The surface this nanobody covers on PqqD, the peptide chaperone of pyrroloquinoline quinone biosynthesis, includes a beta strand, a short loop and the neighboring helices, where hydrophobic and acidic side chains lie close together.

The target sequence: MNWGLQERPAIRPPARMKFDALRKQELLLLPERIVQLNETAGAILRLCDGQRTVGELTRELEAKYGQTGLQDDIAEFLTQAAEEGWVERCP

The starting nanobody: DVQLVESGGGLVQAGGSLRLSCAASGFTSSTIALYWGRQAPGKGREWVSGIEYKSGDTAYASSVKGRFTISRDNAKNTLYLQMNNLKPEDTALYYCAKATVGKVLRRFGWITFYWGQGTQVTVSS

Predicted starting complex, target first:
């Protein structure tokens, strides 16, 4: 299930982001499980607000990391995130 | 869709022993650690003992070292905690947990921690 540039990913309730200040780690909280994310995975999910398109969040992350050509990596992550039930396509 | 189901808890006299079991729906190549935690009444969660999945290396909280032994049976997908010389302070809800690594993408990774509902251990004096 490939993500198109105009699609709008959103974190799917009851999943929610939390920064663990004690351990300096990005977390995704779900019932009876916690996902510890690396910095870049956390950065994508924090932009999954249902308002940004994949194209928009890709451009923001490319600017943040000073890189180009991140679209395929981001789309692949979003595919895995959707399979895990973390994100959904917002209409 | 991962389930962890603990059993073997109960009421036991101080100095006694119990063996806890945790049935898991498959230990897979993504599993990196298995462990036991506990939560006493009115207290936060405490890590008790763990096994690193690949190496088999074990570790224990200082409060249980020498009394508790963690082990696993991969053929049965079961994690065990042998608890000896139990003390009233060991009274807690004991839960098993596992950590899995997500699919490692070029720049993105994650670790998921799962836990069960727990089994009650009560140690009377």
């Amino acid at each position: 299930m490939n993500w198109g540039l105009q699609e709008r990913p959103a974190i799917r309730p009851p999943a929610r982001m939390k920064f663990d200040a004690l351990r300096k780690q990005e977390l995704l909280l779900l019932p009876e499980r916690i996902v510890q994310l690396n910095e870049t995975a956390g950065a994508i999910l924090r932009l999954c607000d249902g308002q940004r398109t994949v194209g928009e969040l890709t451009r923001e992350l490319e600017a943040k990391y000073g890189q180009t050509g991140l679209q395929d990596d981001i789309a692949e992550f979003l595919t895995q995130a959707a399979e895990e039930g973390w994100v959904e396509r917002c209409p | 869709d991962v389930q962890l189901v603990e059993s073997g808890g109960g009421l036991v006299q101080a100095g006694g022993s119990l063996r806890l079991s945790c049935a898991a729906s498959g230990f897979t190549s993504s599993t990196i650690a298995l462990y036991w935690g506990r939560q006493a009444p009115g207290k936060g969660r405490e890590w008790v003992s763990g096994i690193e999945y690949k190496s088999g290396d074990t570790a224990y909280a200082s409060s249980v070292k020498g009394r508790f032994t963690i082990s696993r049976d991969n053929a049965k997908n079961t994690l065990y905690l042998q608890m000896n010389n139990l003390k009233p302070e060991d009274t807690a809800l004991y839960y098993c947990a596992k950590a899995t690594v997500g699919k490692v993408l070029r720049r993105f990774g994650w670790i998921t921690f799962y836990w069960g509902q727990g089994t009650q251990v009560t140690v009377s004096s």

All structures and binding effects here are computed rather than measured, and may be mistaken. Numbering runs sequentially along each chain, so every residue below numbered under 100 is the target's, and every one over 100 is the binder's. All mutations fall in the binder's CDR3 loop, and each step is compared with the parent sequence, the best design so far.

Is Gly109Thr + Phe113Ile likely to strengthen binding? The binder's Gly109 and Phe113 form backbone hydrogen bonds with the target's Asn38 and Ile34, respectively, and Phe113 also rests against Gln36. Yes, the predicted gain is large, and both mutations carry forward. The backbone bonds persist while the Gln36 contact disappears. Threonine may steady a loop that glycine leaves flexible, though neither mutation is tested alone.

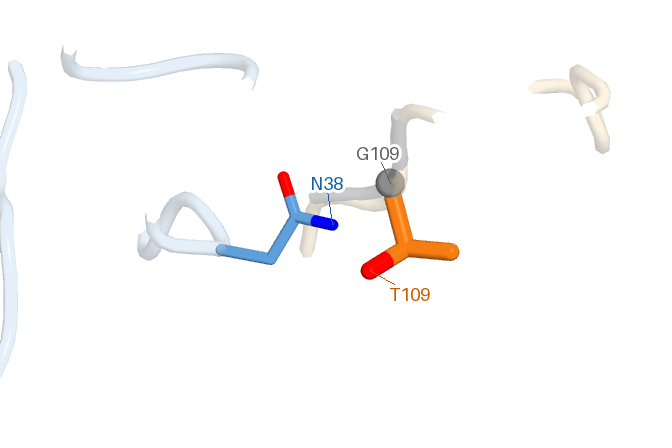
Gly109Thr beside Asn38, with the old residue gray, the new one orange and the target blue. Throughout, dashed lines are the polar contacts of just the one model drawn; some don't hold up in repeat predictions, and the text doesn't count them.

Does Leu105His + Ile111Val raise, lower or preserve binding? Leu105 lies against the target's Glu76, Phe77 and Gln80, while Ile111 pairs backbones with Gln36. It raises predicted binding, and this becomes the parent sequence. His105 hydrogen-bonds to Asp73, Val104 settles against that same aspartate, and Val111 keeps the pairing. A hydrogen-bond donor plausibly suits this acidic helix.

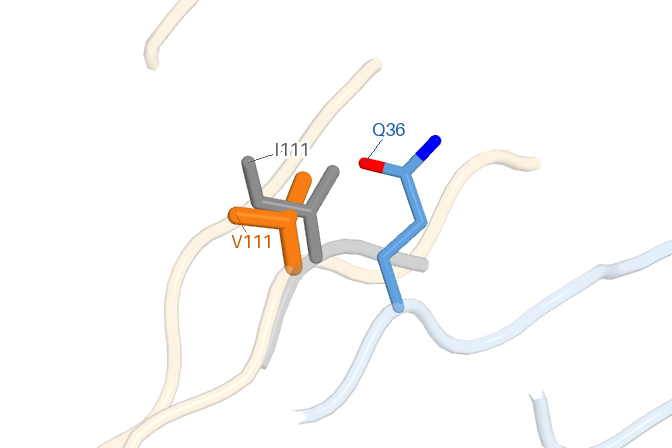
Ile111Val beside the target's Gln36.

Does the Phe108Lys + Thr112Met variant bind more tightly? Phe108 nestles between the target's helices, among Thr40, Ala41, Ile44, Asp73, Ile74 and Phe77, and Thr112 touches Arg33 and Val35. No, predicted binding is far weaker. No reliable complex emerges, perhaps because burying lysine's charge in a mostly greasy pocket is costly.

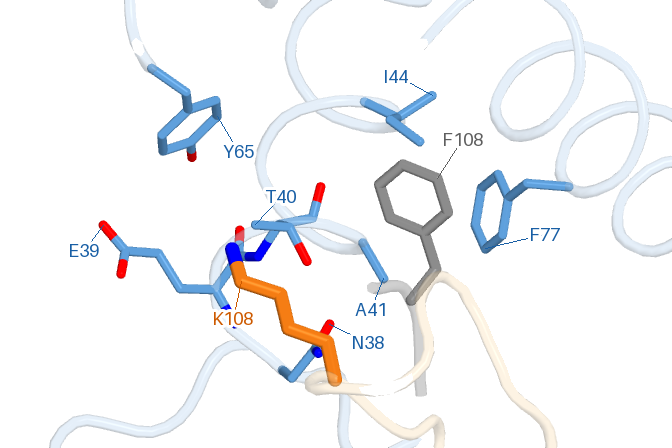
Phe108Lys overlaid on the parent pose, near the target's Ala41, Ile44 and Phe77.

What does Arg107Tyr + Ile113Phe do to binding? Arg107 forms a salt bridge with Asp73, touches Leu70 and bonds through its backbone to Asn38 and Thr40; Ile113 pairs with Ile34. It severely impairs predicted binding. Tyr107 lies against Thr40, Glu76 and Phe77 and hydrogen-bonds to Glu76, while Phe113 touches Ile34 without pairing. The salt bridge is gone, as are the Val104 contact with Asp73 and Trp115's packing against Glu32, suggesting that the loop has shifted.

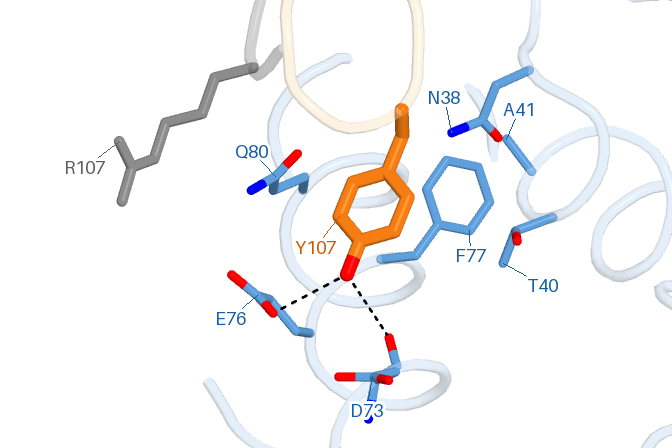
Arg107Tyr near the target's Asp73, Glu76 and Phe77, with the parent overlaid on the new pose.

Would Phe108Gln + Ile113Leu compromise the binder's hold? Phe108 fills the pocket between the helices, and Ile113 pairs with Ile34. Yes, the computed loss is large. The variant finds no convincing placement. Glutamine is uncharged, but probably too polar to stand in for the ring.

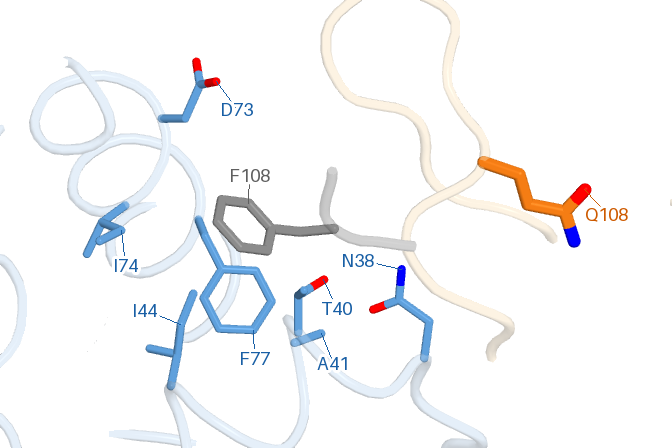
Phe108Gln overlaid on the parent pose, near the target's Ile44, Ile74 and Phe77.

Is Arg107Pro + Thr109Tyr likely to strengthen binding? Both original residues bond to the target's Asn38 through their backbones; Thr109 adds a side-chain bond, and Arg107 bridges to Asp73. No, it is predicted to weaken it greatly. The model settles on no clear arrangement. Proline lacks a backbone NH to donate, and tyrosine may crowd the turn.

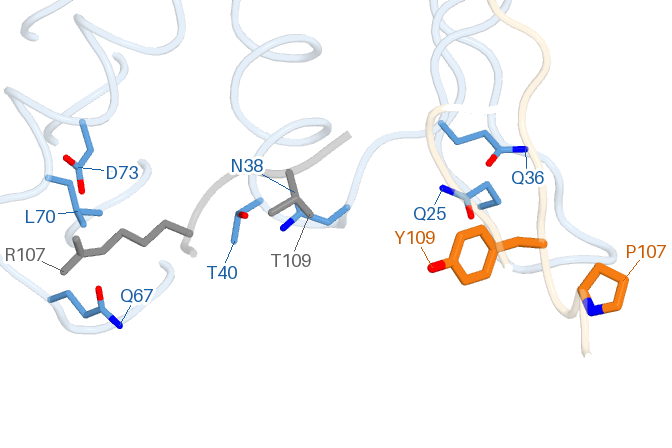
Arg107Pro + Thr109Tyr overlaid on the parent pose, near the target's Asn38, Thr40 and Asp73.

Does Arg106Asn + Phe108Arg raise, lower or preserve binding? Arg106 only grazes Asn38, whereas Phe108 sits among the helical side chains. It sharply lowers predicted binding, leaving no dependable pose. A charged group in the hydrophobic pocket is again the likelier cause.

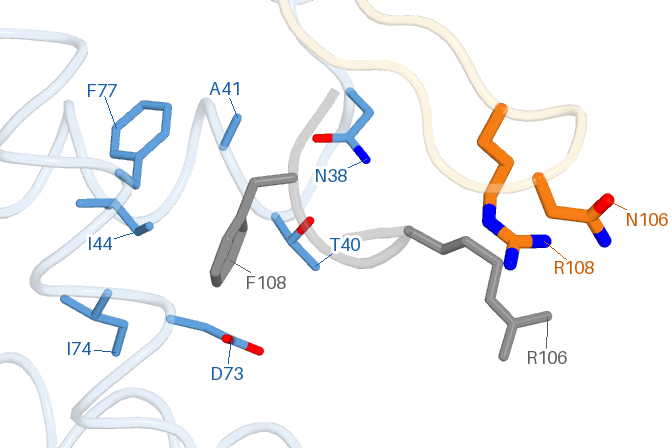
Arg106Asn + Phe108Arg overlaid on the parent pose, near the target's Asn38, Ile44 and Phe77.

Does the Lys103Thr + Val111Ile variant bind more tightly? Lys103 just brushes Gln80, and Val111 pairs with Gln36. Yes, modelled binding is tighter, and both mutations join the parent sequence. Thr103 has no lasting target contact and Ile111 keeps the same backbone bond, so these contacts do not explain the gain.

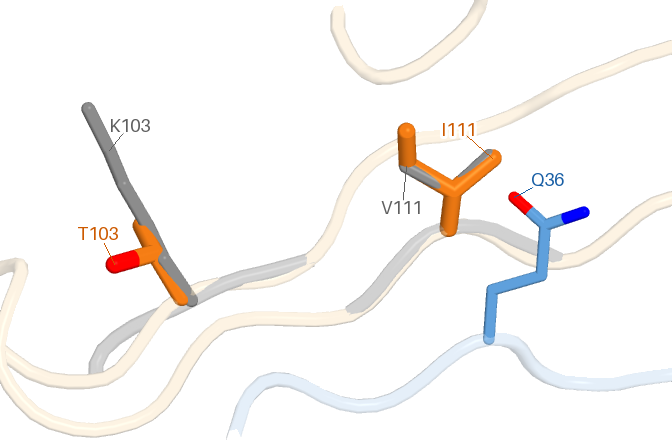
Lys103Thr + Val111Ile with the target's Gln36.

What does Arg107Ile + Ile111Gln do to binding? The Arg107 side chain now bonds to Gln67 as well as Asp73, and Ile111 pairs with Gln36. It impairs predicted binding. The backbone bonds survive, but Ile107 merely leans on Asp73. Losing arginine's polar contacts may matter, as may glutamine's weaker preference for strands.

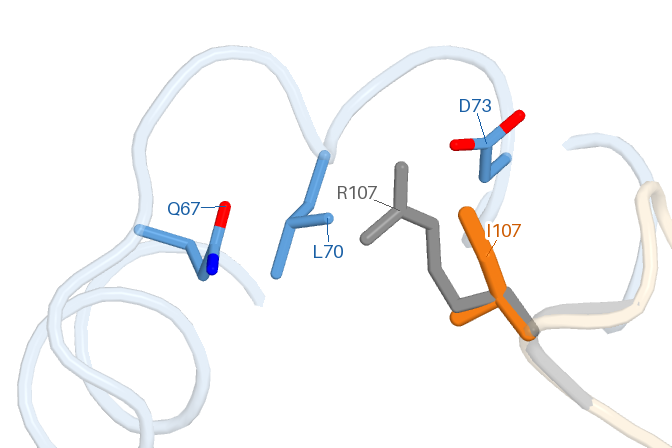
Arg107Ile near the target's Gln67, Leu70 and Asp73.

Would Arg107Gly + Ile113Phe compromise the hold? Arg107 engages Asn38, Thr40, Gln67 and Asp73, while Ile113 pairs with Ile34. Yes, the expected hold is much weaker. No trustworthy structure results. Glycine removes the side chain and may leave the loop too floppy, although Phe113 could share the blame.

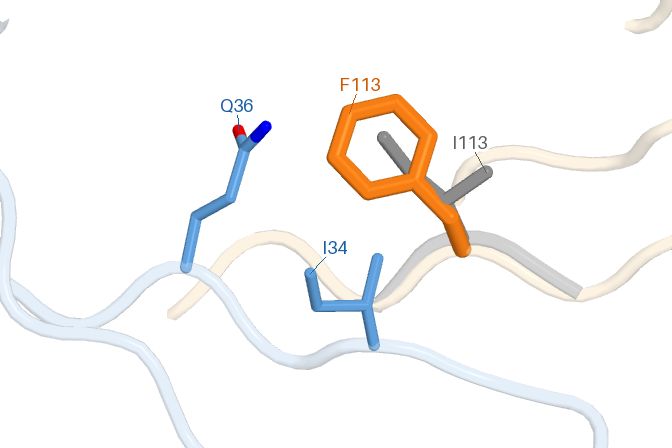
Ile113Phe overlaid on the parent pose, beside the target's Ile34 and Gln36.

Is His105Ser + Ile113Tyr likely to strengthen binding? His105 hydrogen-bonds to Asp73 and touches Glu76, and Ile113 pairs with Ile34. No, it is predicted to be about neutral, so the parent sequence stays. Ser105 and Tyr113 keep those hydrogen bonds, which may matter more than side-chain size. An aromatic ring at 113 is apparently tolerable.

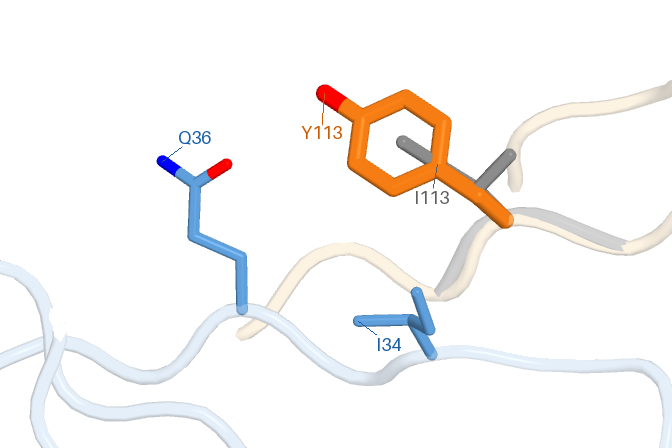
Ile113Tyr beside the target's Ile34 and Gln36.

Does Thr112Phe + Tyr114Ser raise, lower or preserve binding? Both original residues rest on the target's Arg33, and Thr112 also meets Val35. It lowers computed binding greatly, and the pose becomes uncertain. Phenylalanine may be too bulky here, while serine probably offers Arg33 too little surface.

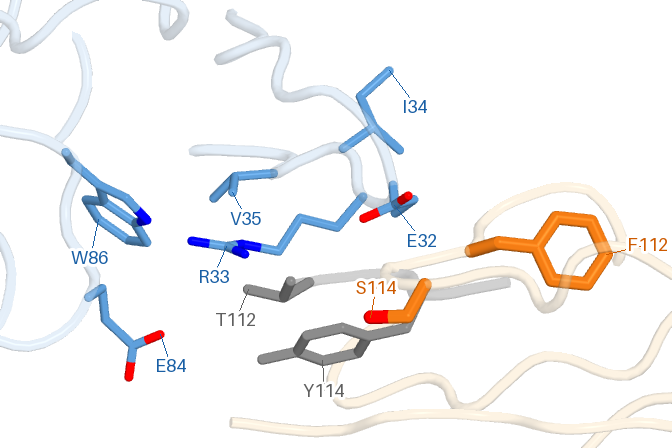
Thr112Phe + Tyr114Ser overlaid on the parent pose, near the target's Arg33 and Val35.

Does the Arg107Leu + Thr109Pro variant bind more tightly? Arg107 and Thr109 both grip Asn38, with arginine also reaching Gln67 and Asp73. No, predicted binding is far weaker. There is no reliable pose to inspect, but proline would likely disrupt the backbone bonding between position 109 and Asn38.

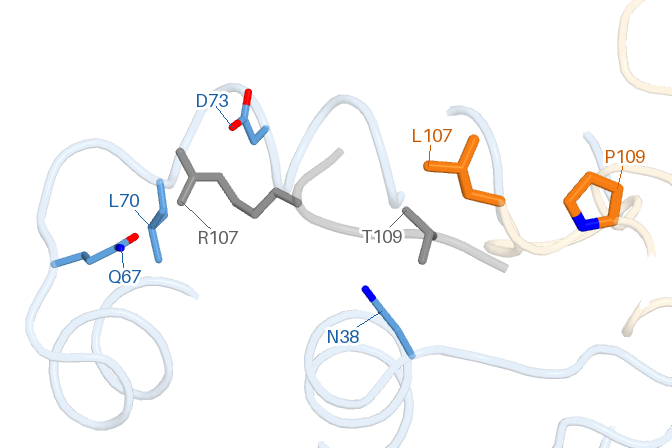
Arg107Leu + Thr109Pro overlaid on the parent pose, near the target's Asn38, Gln67 and Asp73.

What does Thr109Gln + Trp110Ile do to binding? Thr109 bonds to Asn38, and Trp110 spans Val35, Leu37, Phe77, Gln80 and Trp86. It badly impairs predicted binding, and the binder cannot be placed with confidence. Isoleucine is probably too small to link strand and helix as tryptophan does.

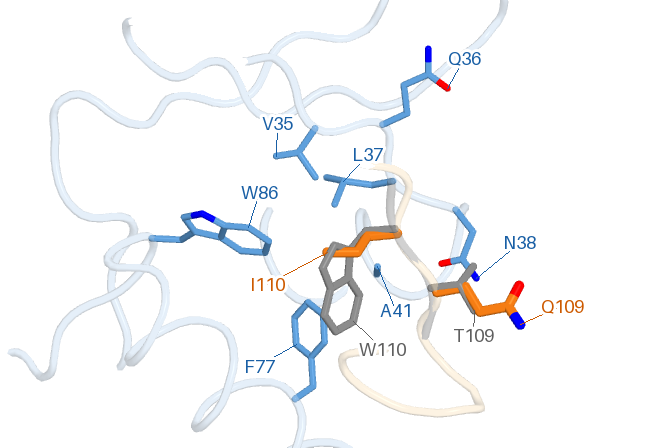
Thr109Gln + Trp110Ile near the target's Leu37, Asn38, Phe77 and Trp86.

Would Val104Tyr + Ile111Trp compromise the hold? Val104 now sits against Glu76, Phe77 and Gln80, and Ile111 pairs with Gln36. Yes, the modelled hold is far weaker. No clear complex forms in the prediction. Both replacements are much larger, so crowding is a plausible cause.

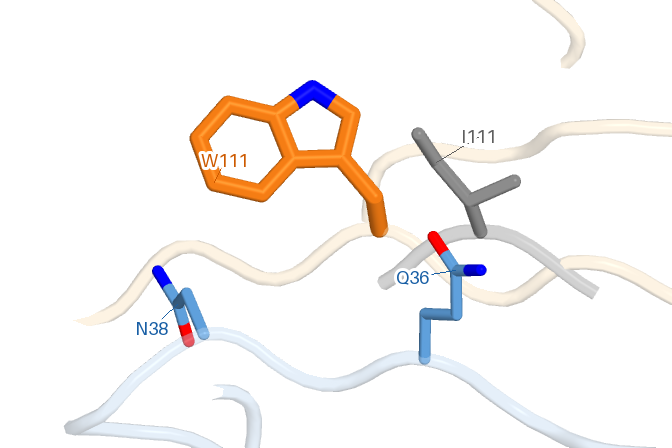
Ile111Trp near the target's Gln36 and Asn38.

Is Thr103Glu + Arg107Leu likely to strengthen binding? Thr103 makes no consistent contact, while Arg107 bonds to Gln67 and Asp73. No, predicted binding is essentially unchanged, and the parent sequence stays. Glu103 skims Gln80, and Leu107 touches Asp73 while keeping the backbone bonds to Asn38 and Thr40. The salt bridge thus appears dispensable, at least in this combination.

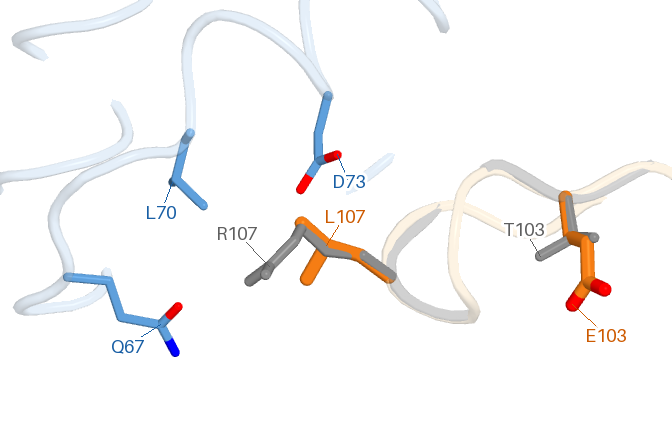
Thr103Glu + Arg107Leu with the target's Gln67, Leu70 and Asp73.

Does Ile113Val + Tyr114Leu raise, lower or preserve binding? Ile113 pairs with Ile34, and Tyr114 lies against Arg33. It lowers predicted binding steeply. Neither new residue stays in contact with the target, perhaps because this end of the strand peels away without the tyrosine ring.

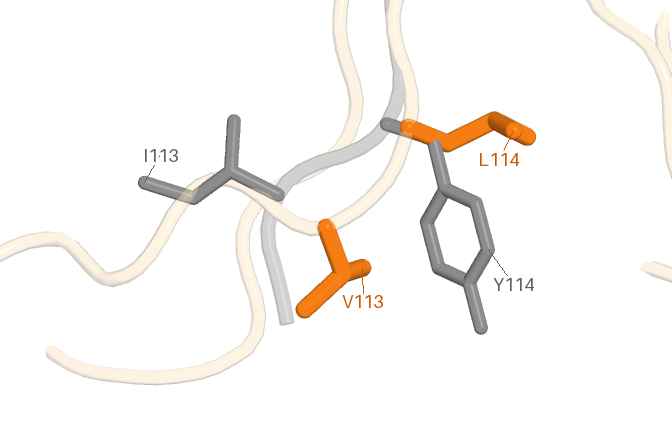
Ile113Val + Tyr114Leu, with the parent overlaid on the new pose.

The best design overall carries Lys103Thr + Leu105His + Gly109Thr + Phe113Ile, with position 111 back at isoleucine, and is predicted to bind far better than the start.

Its sequence: DVQLVESGGGLVQAGGSLRLSCAASGFTSSTIALYWGRQAPGKGREWVSGIEYKSGDTAYASSVKGRFTISRDNAKNTLYLQMNNLKPEDTALYYCAKATVGTVHRRFTWITIYWGQGTQVTVSS

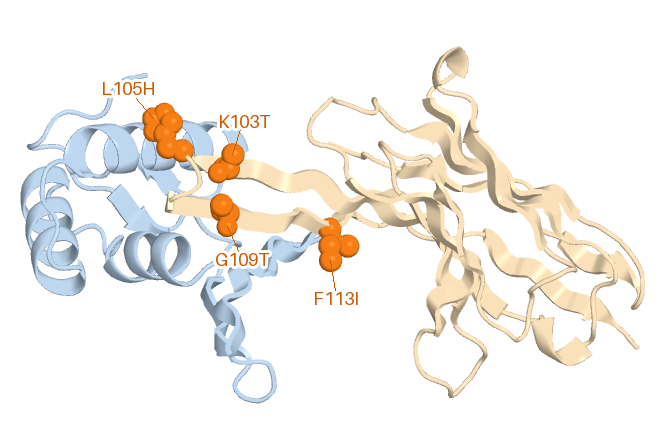
The final complex, with the target pale blue, the binder pale orange and the side chains that differ from the start as orange spheres.

What does PqqD want from a binder? The predictions favor a CDR3 that runs alongside the target's strand, with Thr109, Ile111, Ile113 and the framework's Trp115 pairing backbones with Asn38, Gln36, Ile34 and Glu32. They favor large aromatic anchors, Phe108 between the helices and Trp110 between strand and helix, with compact Thr112 and aromatic Tyr114 covering Arg33. Along the acidic helix, the preferred arrangement has a small hydrophobic residue at 104 and a hydrogen-bond donor at 105. Arginine suits 107, though leucine can serve alongside Glu103.

Because the mutations come in pairs, individual blame remains an inference. Still, the predictions argue against polar or charged residues at 108, proline or glycine at 107, proline at 109, smaller side chains at 110 or 114, and bulky rings at 104, 107, 109, 111 or 112.